# Shaping a minibinder for a GGDEF domain-containing protein

The starting design is an 83-residue helical minibinder set against a GGDEF domain-containing protein from Gammaproteobacteria. Every structure and binding outcome here is computed, not measured.

Target: MHFSILSKFNLLFFSILFDTPPKFEAEFARWQRTGQSFVLALIDIDHFKSFNDSYGHAAGDEALSQVAALFQRHSRNYDFFARYGGEEFVLILPGTDTASANKTLEKLRLVVANHEWLLRQLTVSIGLASADLFDDKKQLLEVADQMLYKAKTQGRNQTSVFATL

Starting design: MIEKTIKFLRDLIENEDVSPELRALYEKLIKLLQEFKVEGLGGPGGGRISEQIRDTMNQIEEIGKKHDQYLLSKWDEFVDKNV

Here is the predicted structure of the unmutated complex.
């Protein structure tokens, strides 16, 4: 079997994450009711374990805060942004198509990459997918995660967008 | 989903033959879920708590794959029914 799918434990994990607040559930229900789509983006800081190993967890915590501040400063008021793991973030972009979302995420990625980091440059890898391409929220989540994995395995510091053939 | 998962974990601890190692992980996960319910994904500690949730869930899955396919199947049923 040659594909990356979320394990059932990972599906449960994301269901737990989005339970408080239920923003993902609400946006998916809104899309199904109205046809107004949204984009889910999953974001990971590249080589963050190595950064912590080199500079300590206090420096890592500061770096996380700075990445979060950069994303919040450069995202829209209606976007939902949160950290959900040690170096992992989620961004939900309501009322946005794939092309516009990719443009937004590329700007955010470059903002992080070009930031004047004190200790070492940090970059992020991003996977994104639009709700309008999928029949259910599990598929959307699985594909966004697959795109993040693709960004990381194809060299990091890039955005991978689910593209049709 | 948080409350359903806590109930599921408590039911496993009470009703199934759970090793001391898995019991400790289930109890840890319950505490983390209770904290996460208060903090939430967007809260200042939310990312740290969710990281520990995922780490704990990964350890549970690994033990199930190696040592307890029956309990792993109960997890699969729970996910299929509720997720």
């Amino acid at each position: 079997m040659h594909f990356s799918i979320l394990s059932k434990f990972n599906l449960l994990f994301f269901s737990i994450l989005f339970d408080t607040p239920p923003k993902f559930e609400a946006e998916f229900a809104r899309w199904q009711r109205t046809g107004q789509s949204f984009v889910l983006a999953l974001i990971d800081i590249d080589h963050f374990k190595s950064f912590n190993d080199s500079y300590g967890h206090a420096a890592g915590d500061e770096a996380l805060s700075q990445v979060a501040a950069l994303f919040q400063r450069h995202s829209r008021n209606y976007d939902f942004f949160a950290r959900y793991g040690g170096e992992e973030f989620v961004l939900i972009l309501p009322g946005t198509d794939t092309a516009s979302a990719n443009k937004t995420l590329e700007k955010l990625r470059l903002v992080v990459a070009n930031h004047e980091w004190l200790l070492r440059q940090l970059t992020v890898s991003i996977g994104l997918a639009s709700a309008d391409l999928f029949d259910d929220k599990k598929q959307l989540l699985e594909v966004a995660d697959q795109m993040l994995y693709k960004a990381k395995t194809q060299g990091r510091n890039q955005t991978s967008v689910f593209a049709t053939l | 989903m948080i409350e359903k998962t806590i109930k599921f974990l408590r039911d496993l601890i009470e009703n199934e033959d759970v090793s001391p190692e898995l019991r400790a992980l289930y109890e840890k996960l319950i505490k983390l879920l209770q904290e996460f319910k208060v903090e939430g994904l967007g809260g200042p500690g939310g990312g740290r708590i969710s990281e520990q949730i995922r780490d704990t869930m990964n350890q549970i899955e690994e033990i199930g794959k190696k040592h307890d396919q029956y309990l792993l199947s109960k997890w699969d049923e729970f996910v299929d029914k509720n997720v």

The binder's third and fourth helices cover target F9, L12 and F13, its second helix meets target I16 and L17, and its loop residue L41 reaches target F80. Each trial alters the template, meaning the best design so far. Substitutions always refer to the binder.

## Trial 1

What does E61F/V79M do?

Prediction: It is computed to be unfavorable. In helix 3, F61 keeps glutamate's contact with target F9 and adds I5 and L6. In helix 4, M79 adds target F9 to K8 and L12. These extra contacts do not explain the setback.

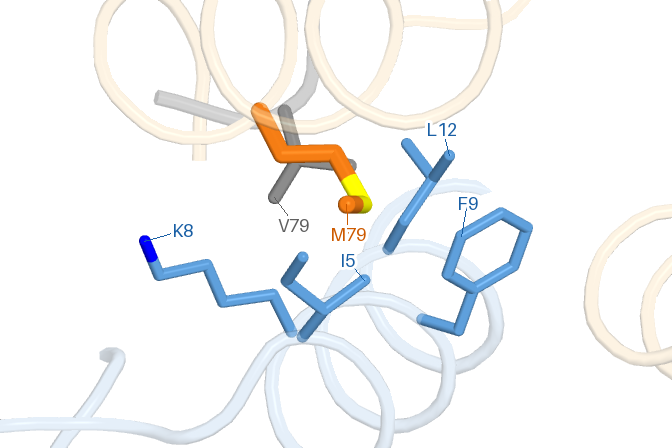
V79M near target I5, K8, F9 and L12, with the old side chain gray, the new orange and the target blue. Here and below, any dashes link polar atoms that lie close in one sampled model; a bond that most other predictions lack is treated as absent in the text.

## Trial 2

How does M1K/R48D/M57I fare?

Prediction: It is far less likely to bind, by the model, and cannot be placed reliably. Template M1 lies along target L12, S15, I16 and D19, M57 covers F9, L12 and F13, and R48 only grazes R83. Lysine's charge or isoleucine's branching may suit the greasy surface poorly.

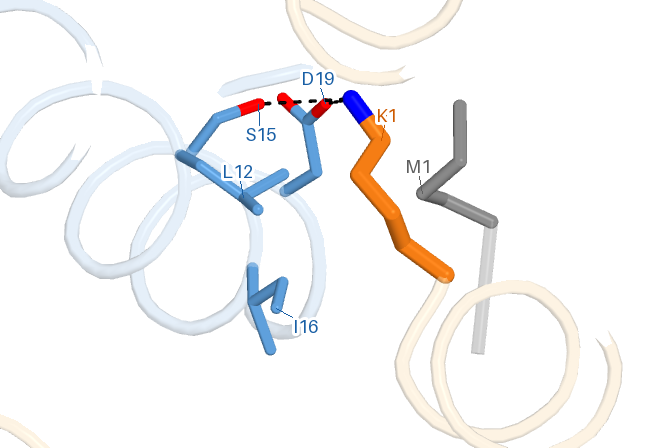
M1K with target L12, S15, I16 and D19.

## Trial 3

What follows from F36L/L41F/E51F?

Prediction: The variant comes out far behind, with no dependable binding mode. Template F36 meets target I16 and L17, L41 nestles among L17, F18 and F80, and E51 touches G85 and G86. Shrinking one hydrophobic side chain while adding rings elsewhere may spoil the fit.

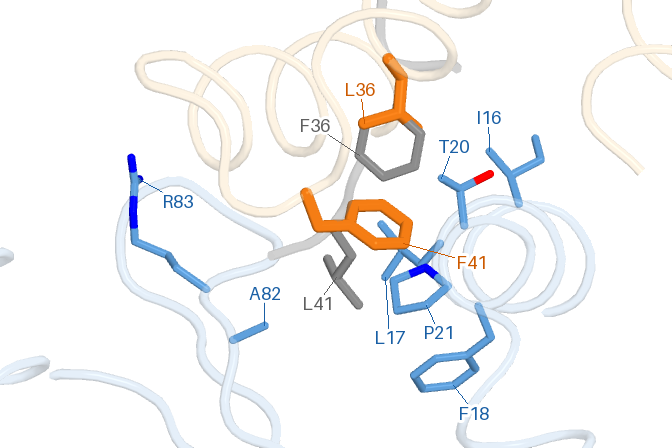
L41F/F36L laid onto the earlier pose, near target I16, L17, F18 and T20.

## Trial 4

What is the effect of G46A/S50A/I63V?

Prediction: The calculation favors it, and it becomes the template. The binder shifts, bringing A46, A50 and F36 against target F80. A50 keeps target F13 but gives up serine's hydrogen bond to the Y84 backbone, while V63, like isoleucine, makes no lasting contact. Alanine plausibly steadies helix 3 and suits the aromatic surface, though no substitution is tested alone.

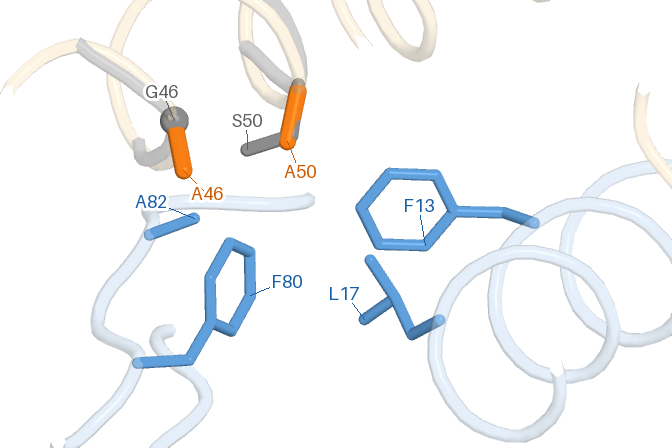
S50A/G46A near target F13, L17, F80 and A82, with the old binder laid onto the new pose.

## Trial 5

How does E61F/D76E/V79A compare?

Prediction: It is strongly disfavored, and its placement is uncertain. Template E61 touches target F9, D76 skims K8, and V79 rests against K8 and L11. Alanine may leave a gap there, but F61 could also contribute.

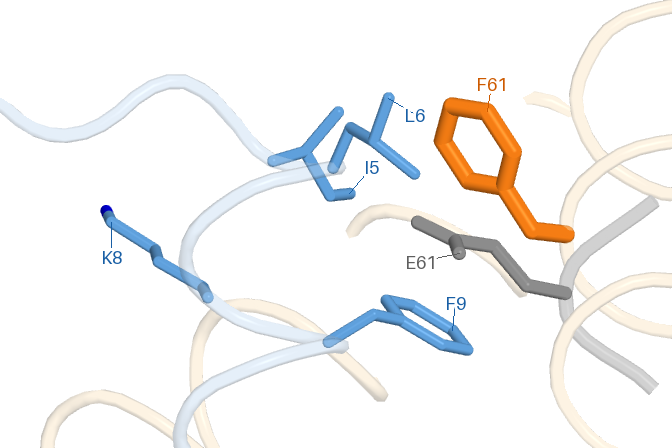
E61F with target I5, L6, K8 and F9.

## Trial 6

What happens with L33V/E61L/V83I?

Prediction: Binding is much less likely, by the model, which finds no convincing pose. Template L33 brushes target I16, E61 meets F9, and the terminal V83 sits against L11, L12 and S15. Every variant with a hydrophobic residue at 61 has lost, though always alongside other changes.

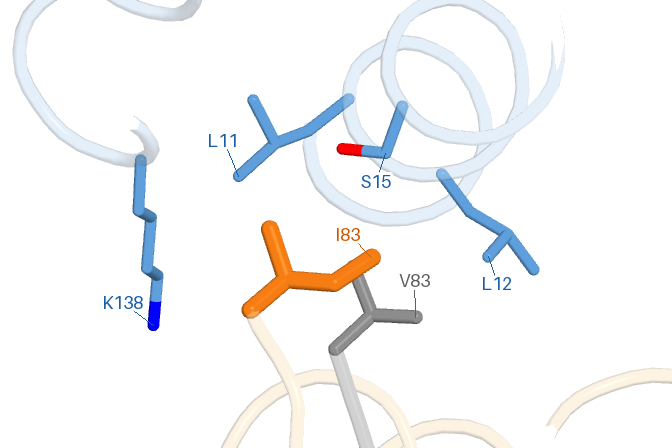
V83I with target L11, L12, S15 and K138.

## Trial 7

What does I2V/V38M change?

Prediction: The two designs come out about level, so the template stays. The shorter V2 loosens its contact with target I16, while the backbone of M38 gains a hydrogen bond to target K23. The effects may be small or may cancel.

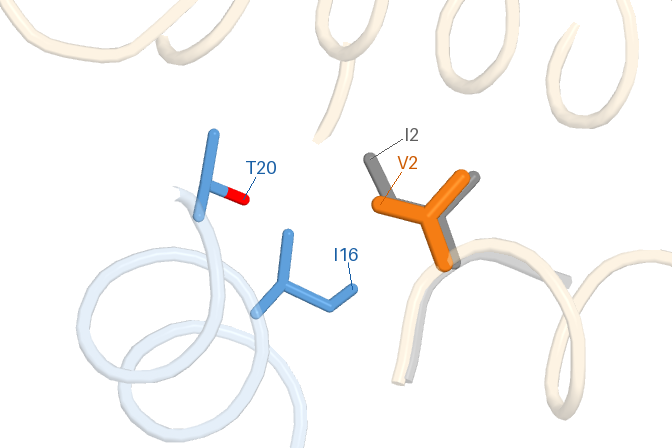
I2V with target I16 and T20.

## Trial 8

Where does I60F/F78V/V83I leave the design?

Prediction: It falls far behind, without a trustworthy pose. Template I60 lightly touches target F9, while F78 and V83 both contact L12. Removing the ring at 78 may uncover that leucine. V83I, shared with trial 6, is another suspect.

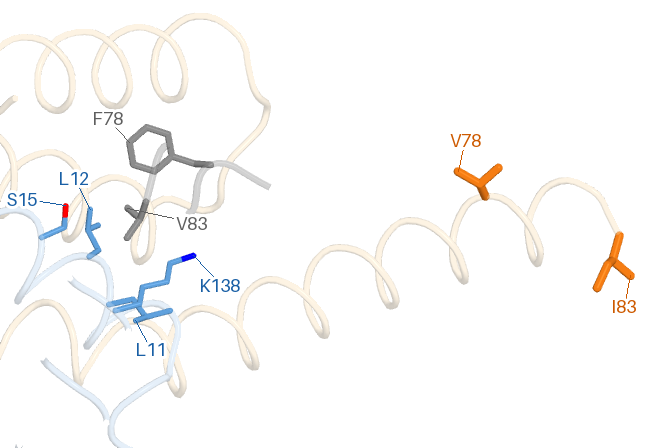
V83I/F78V laid onto the earlier pose, near target L11, L12, S15 and K138.

## Trial 9

How does the model judge M1K/L41Y/M57R?

Prediction: It is computed to be highly unfavorable, with no settled placement. Both methionines cover hydrophobic target residues, including L12, where added charge is probably costly. Template L41 now meets target T20, W31 and F80, a space tyrosine may crowd.

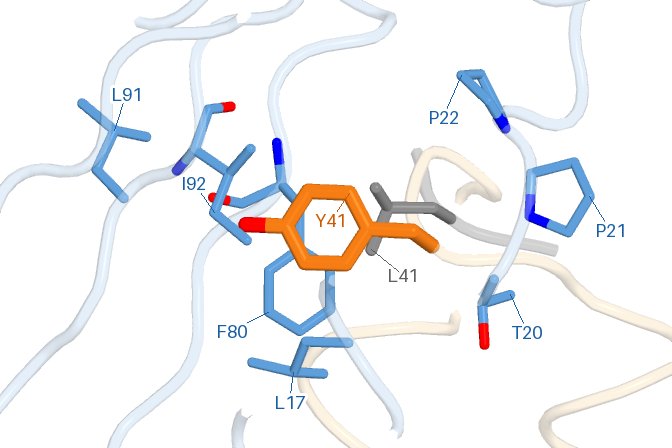
L41Y laid onto the earlier pose, near target L17, T20, P21 and F80.

## Trial 10

What comes of T5S/G40D?

Prediction: The calculation strongly disfavors it and leaves the pose unresolved. Template T5 only skims target L12 and I16, and G40 skims T20, P21 and K23. Such light contacts explain little, but the loop may need glycine's flexibility.

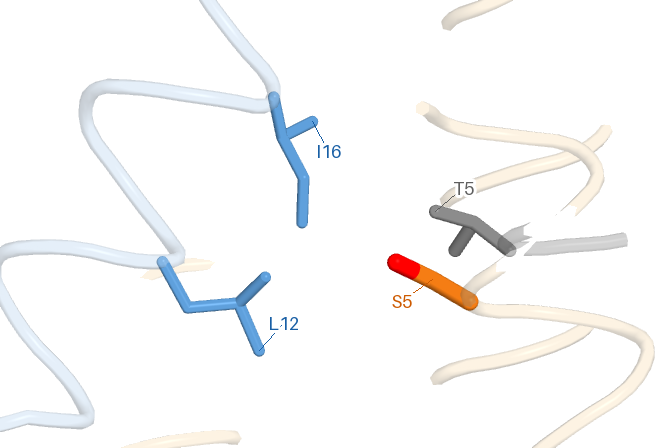
T5S with target L12 and I16.

## Trial 11

How does G40S/E51K perform?

Prediction: Predicted affinity is far lower, and no reliable complex emerges. Template E51 touches target A82 and R83 and hydrogen-bonds to the R83 backbone. Lysine could repel that arginine, and the loop again loses G40.

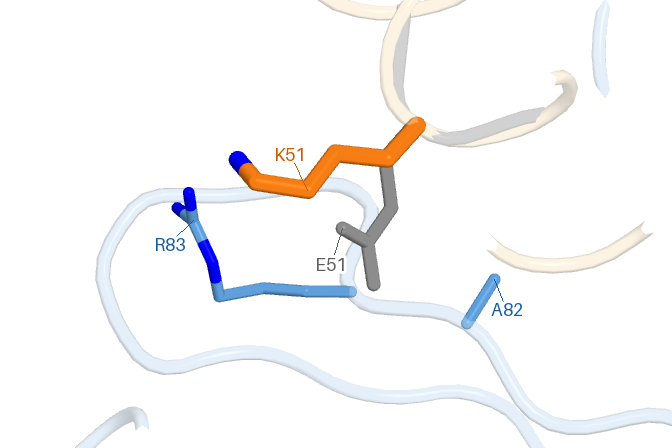
E51K laid onto the earlier pose, beside target A82 and R83.

## Trial 12

What does L41P/E51R bring?

Prediction: This variant is much less likely to bind, by the model, and its position is unclear. Template L41 forms backbone hydrogen bonds with target P21 and K23, and proline has no amide hydrogen to donate. R51 again puts positive charge beside target R83.

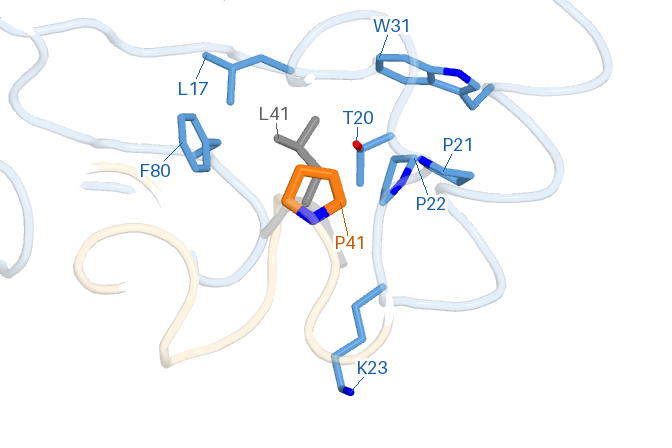
L41P laid onto the earlier pose, near target T20, P21, K23 and F80.

## Trial 13

What results from R54Y/M57L?

Prediction: It comes out ahead and becomes the template. Y54 loses arginine's contact with target F9, keeps F13, Y84 and the hydrogen bond to N10, and adds a hydrogen bond to the Y84 backbone. L57 covers target F9 and F13 but leaves L12. Binder E51 now forms a salt bridge with target R83. Tyrosine's ring and hydroxyl seem suited to this partly polar patch, though leucine may share the credit.

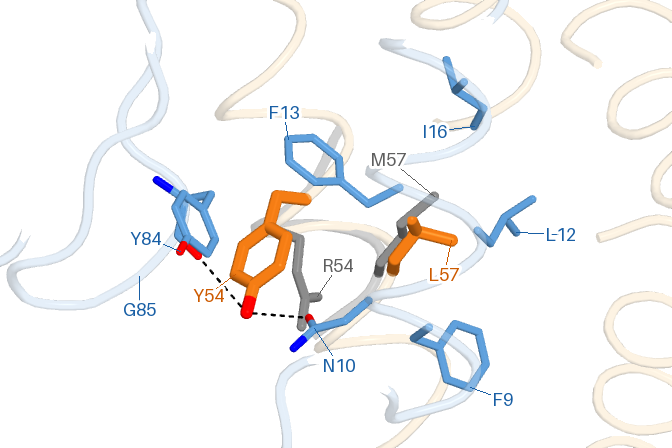
R54Y/M57L with target F9, N10, F13 and Y84.

## Trial 14

How does L41P/W75F turn out?

Prediction: Predicted affinity is lower. P41 still touches target T20 and F80 but loses the backbone hydrogen bonds to P21 and K23, a plausible cause. F75 keeps tryptophan's contacts with target F9 and L12. The pose survives here, hinting that E51R contributed to the loss in trial 12.

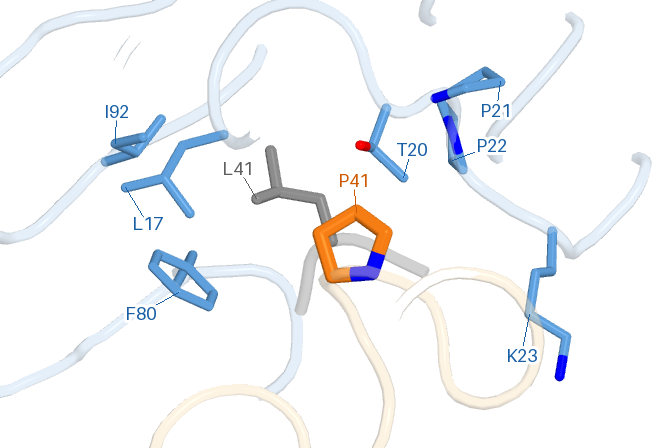
L41P with target T20, P21, K23 and F80.

## Trial 15

What about E39R/A50I/L72W?

Prediction: It is computed to be very unfavorable. I50 adds target L17 and A82 to alanine's F13 and F80. R39 still only grazes target K23, W72 keeps F9, and binder W75 loses target L12. The added bulk may strain the fit, though the contacts cannot identify the cause.

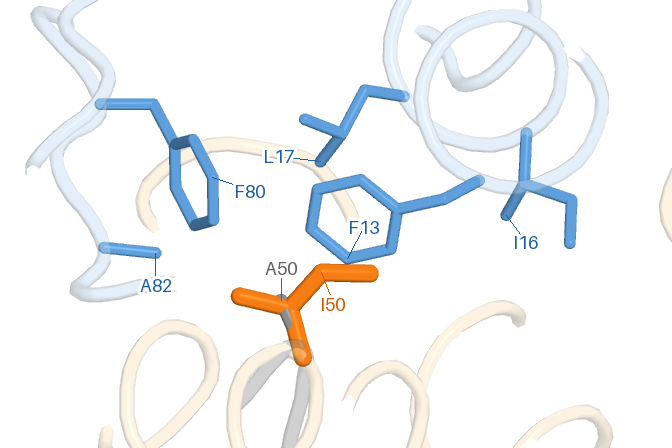
A50I with target F13, I16, L17, F80 and A82.

## What this target wants

The best design comes from trial 13 and carries G46A/S50A/R54Y/M57L/I63V. It comes out far ahead of the start in the prediction, with a confidently modelled interface.

Final design: MIEKTIKFLRDLIENEDVSPELRALYEKLIKLLQEFKVEGLGGPGAGRIAEQIYDTLNQIEEVGKKHDQYLLSKWDEFVDKNV

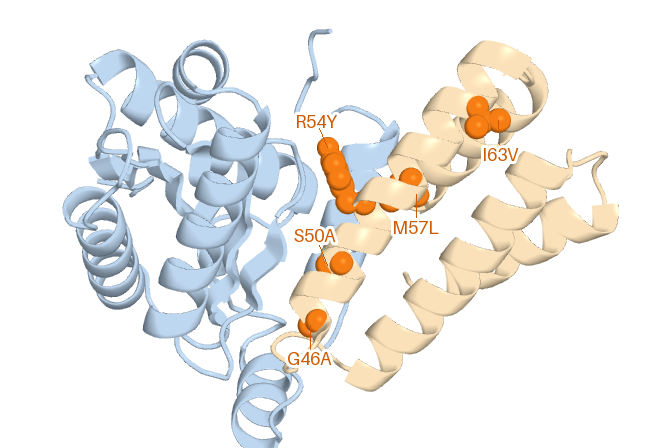
The final complex, with the target pale blue, the binder pale orange and side chains that differ from the start as orange spheres.

The predictions favor hydrophobic cover over target F9, L12, F13 and I16, supplied by binder M1, F36, L57, W75, F78 and V83. They favor small alanines at 46 and 50 against target F80, and tyrosine at 54 between target N10 and Y84. Leucine at 41 provides both side-chain contact and backbone hydrogen bonds, while acidic E51 and D80 pair with target R83 and K8.

The predictions disfavor variants with positive charge at 1, 51 or 57, a replacement for G40, proline or an aromatic ring at 41, extra bulk at 50 or 83, or a hydrophobic residue at 61. Because substitutions come in groups, these warnings apply most firmly to the combinations tried.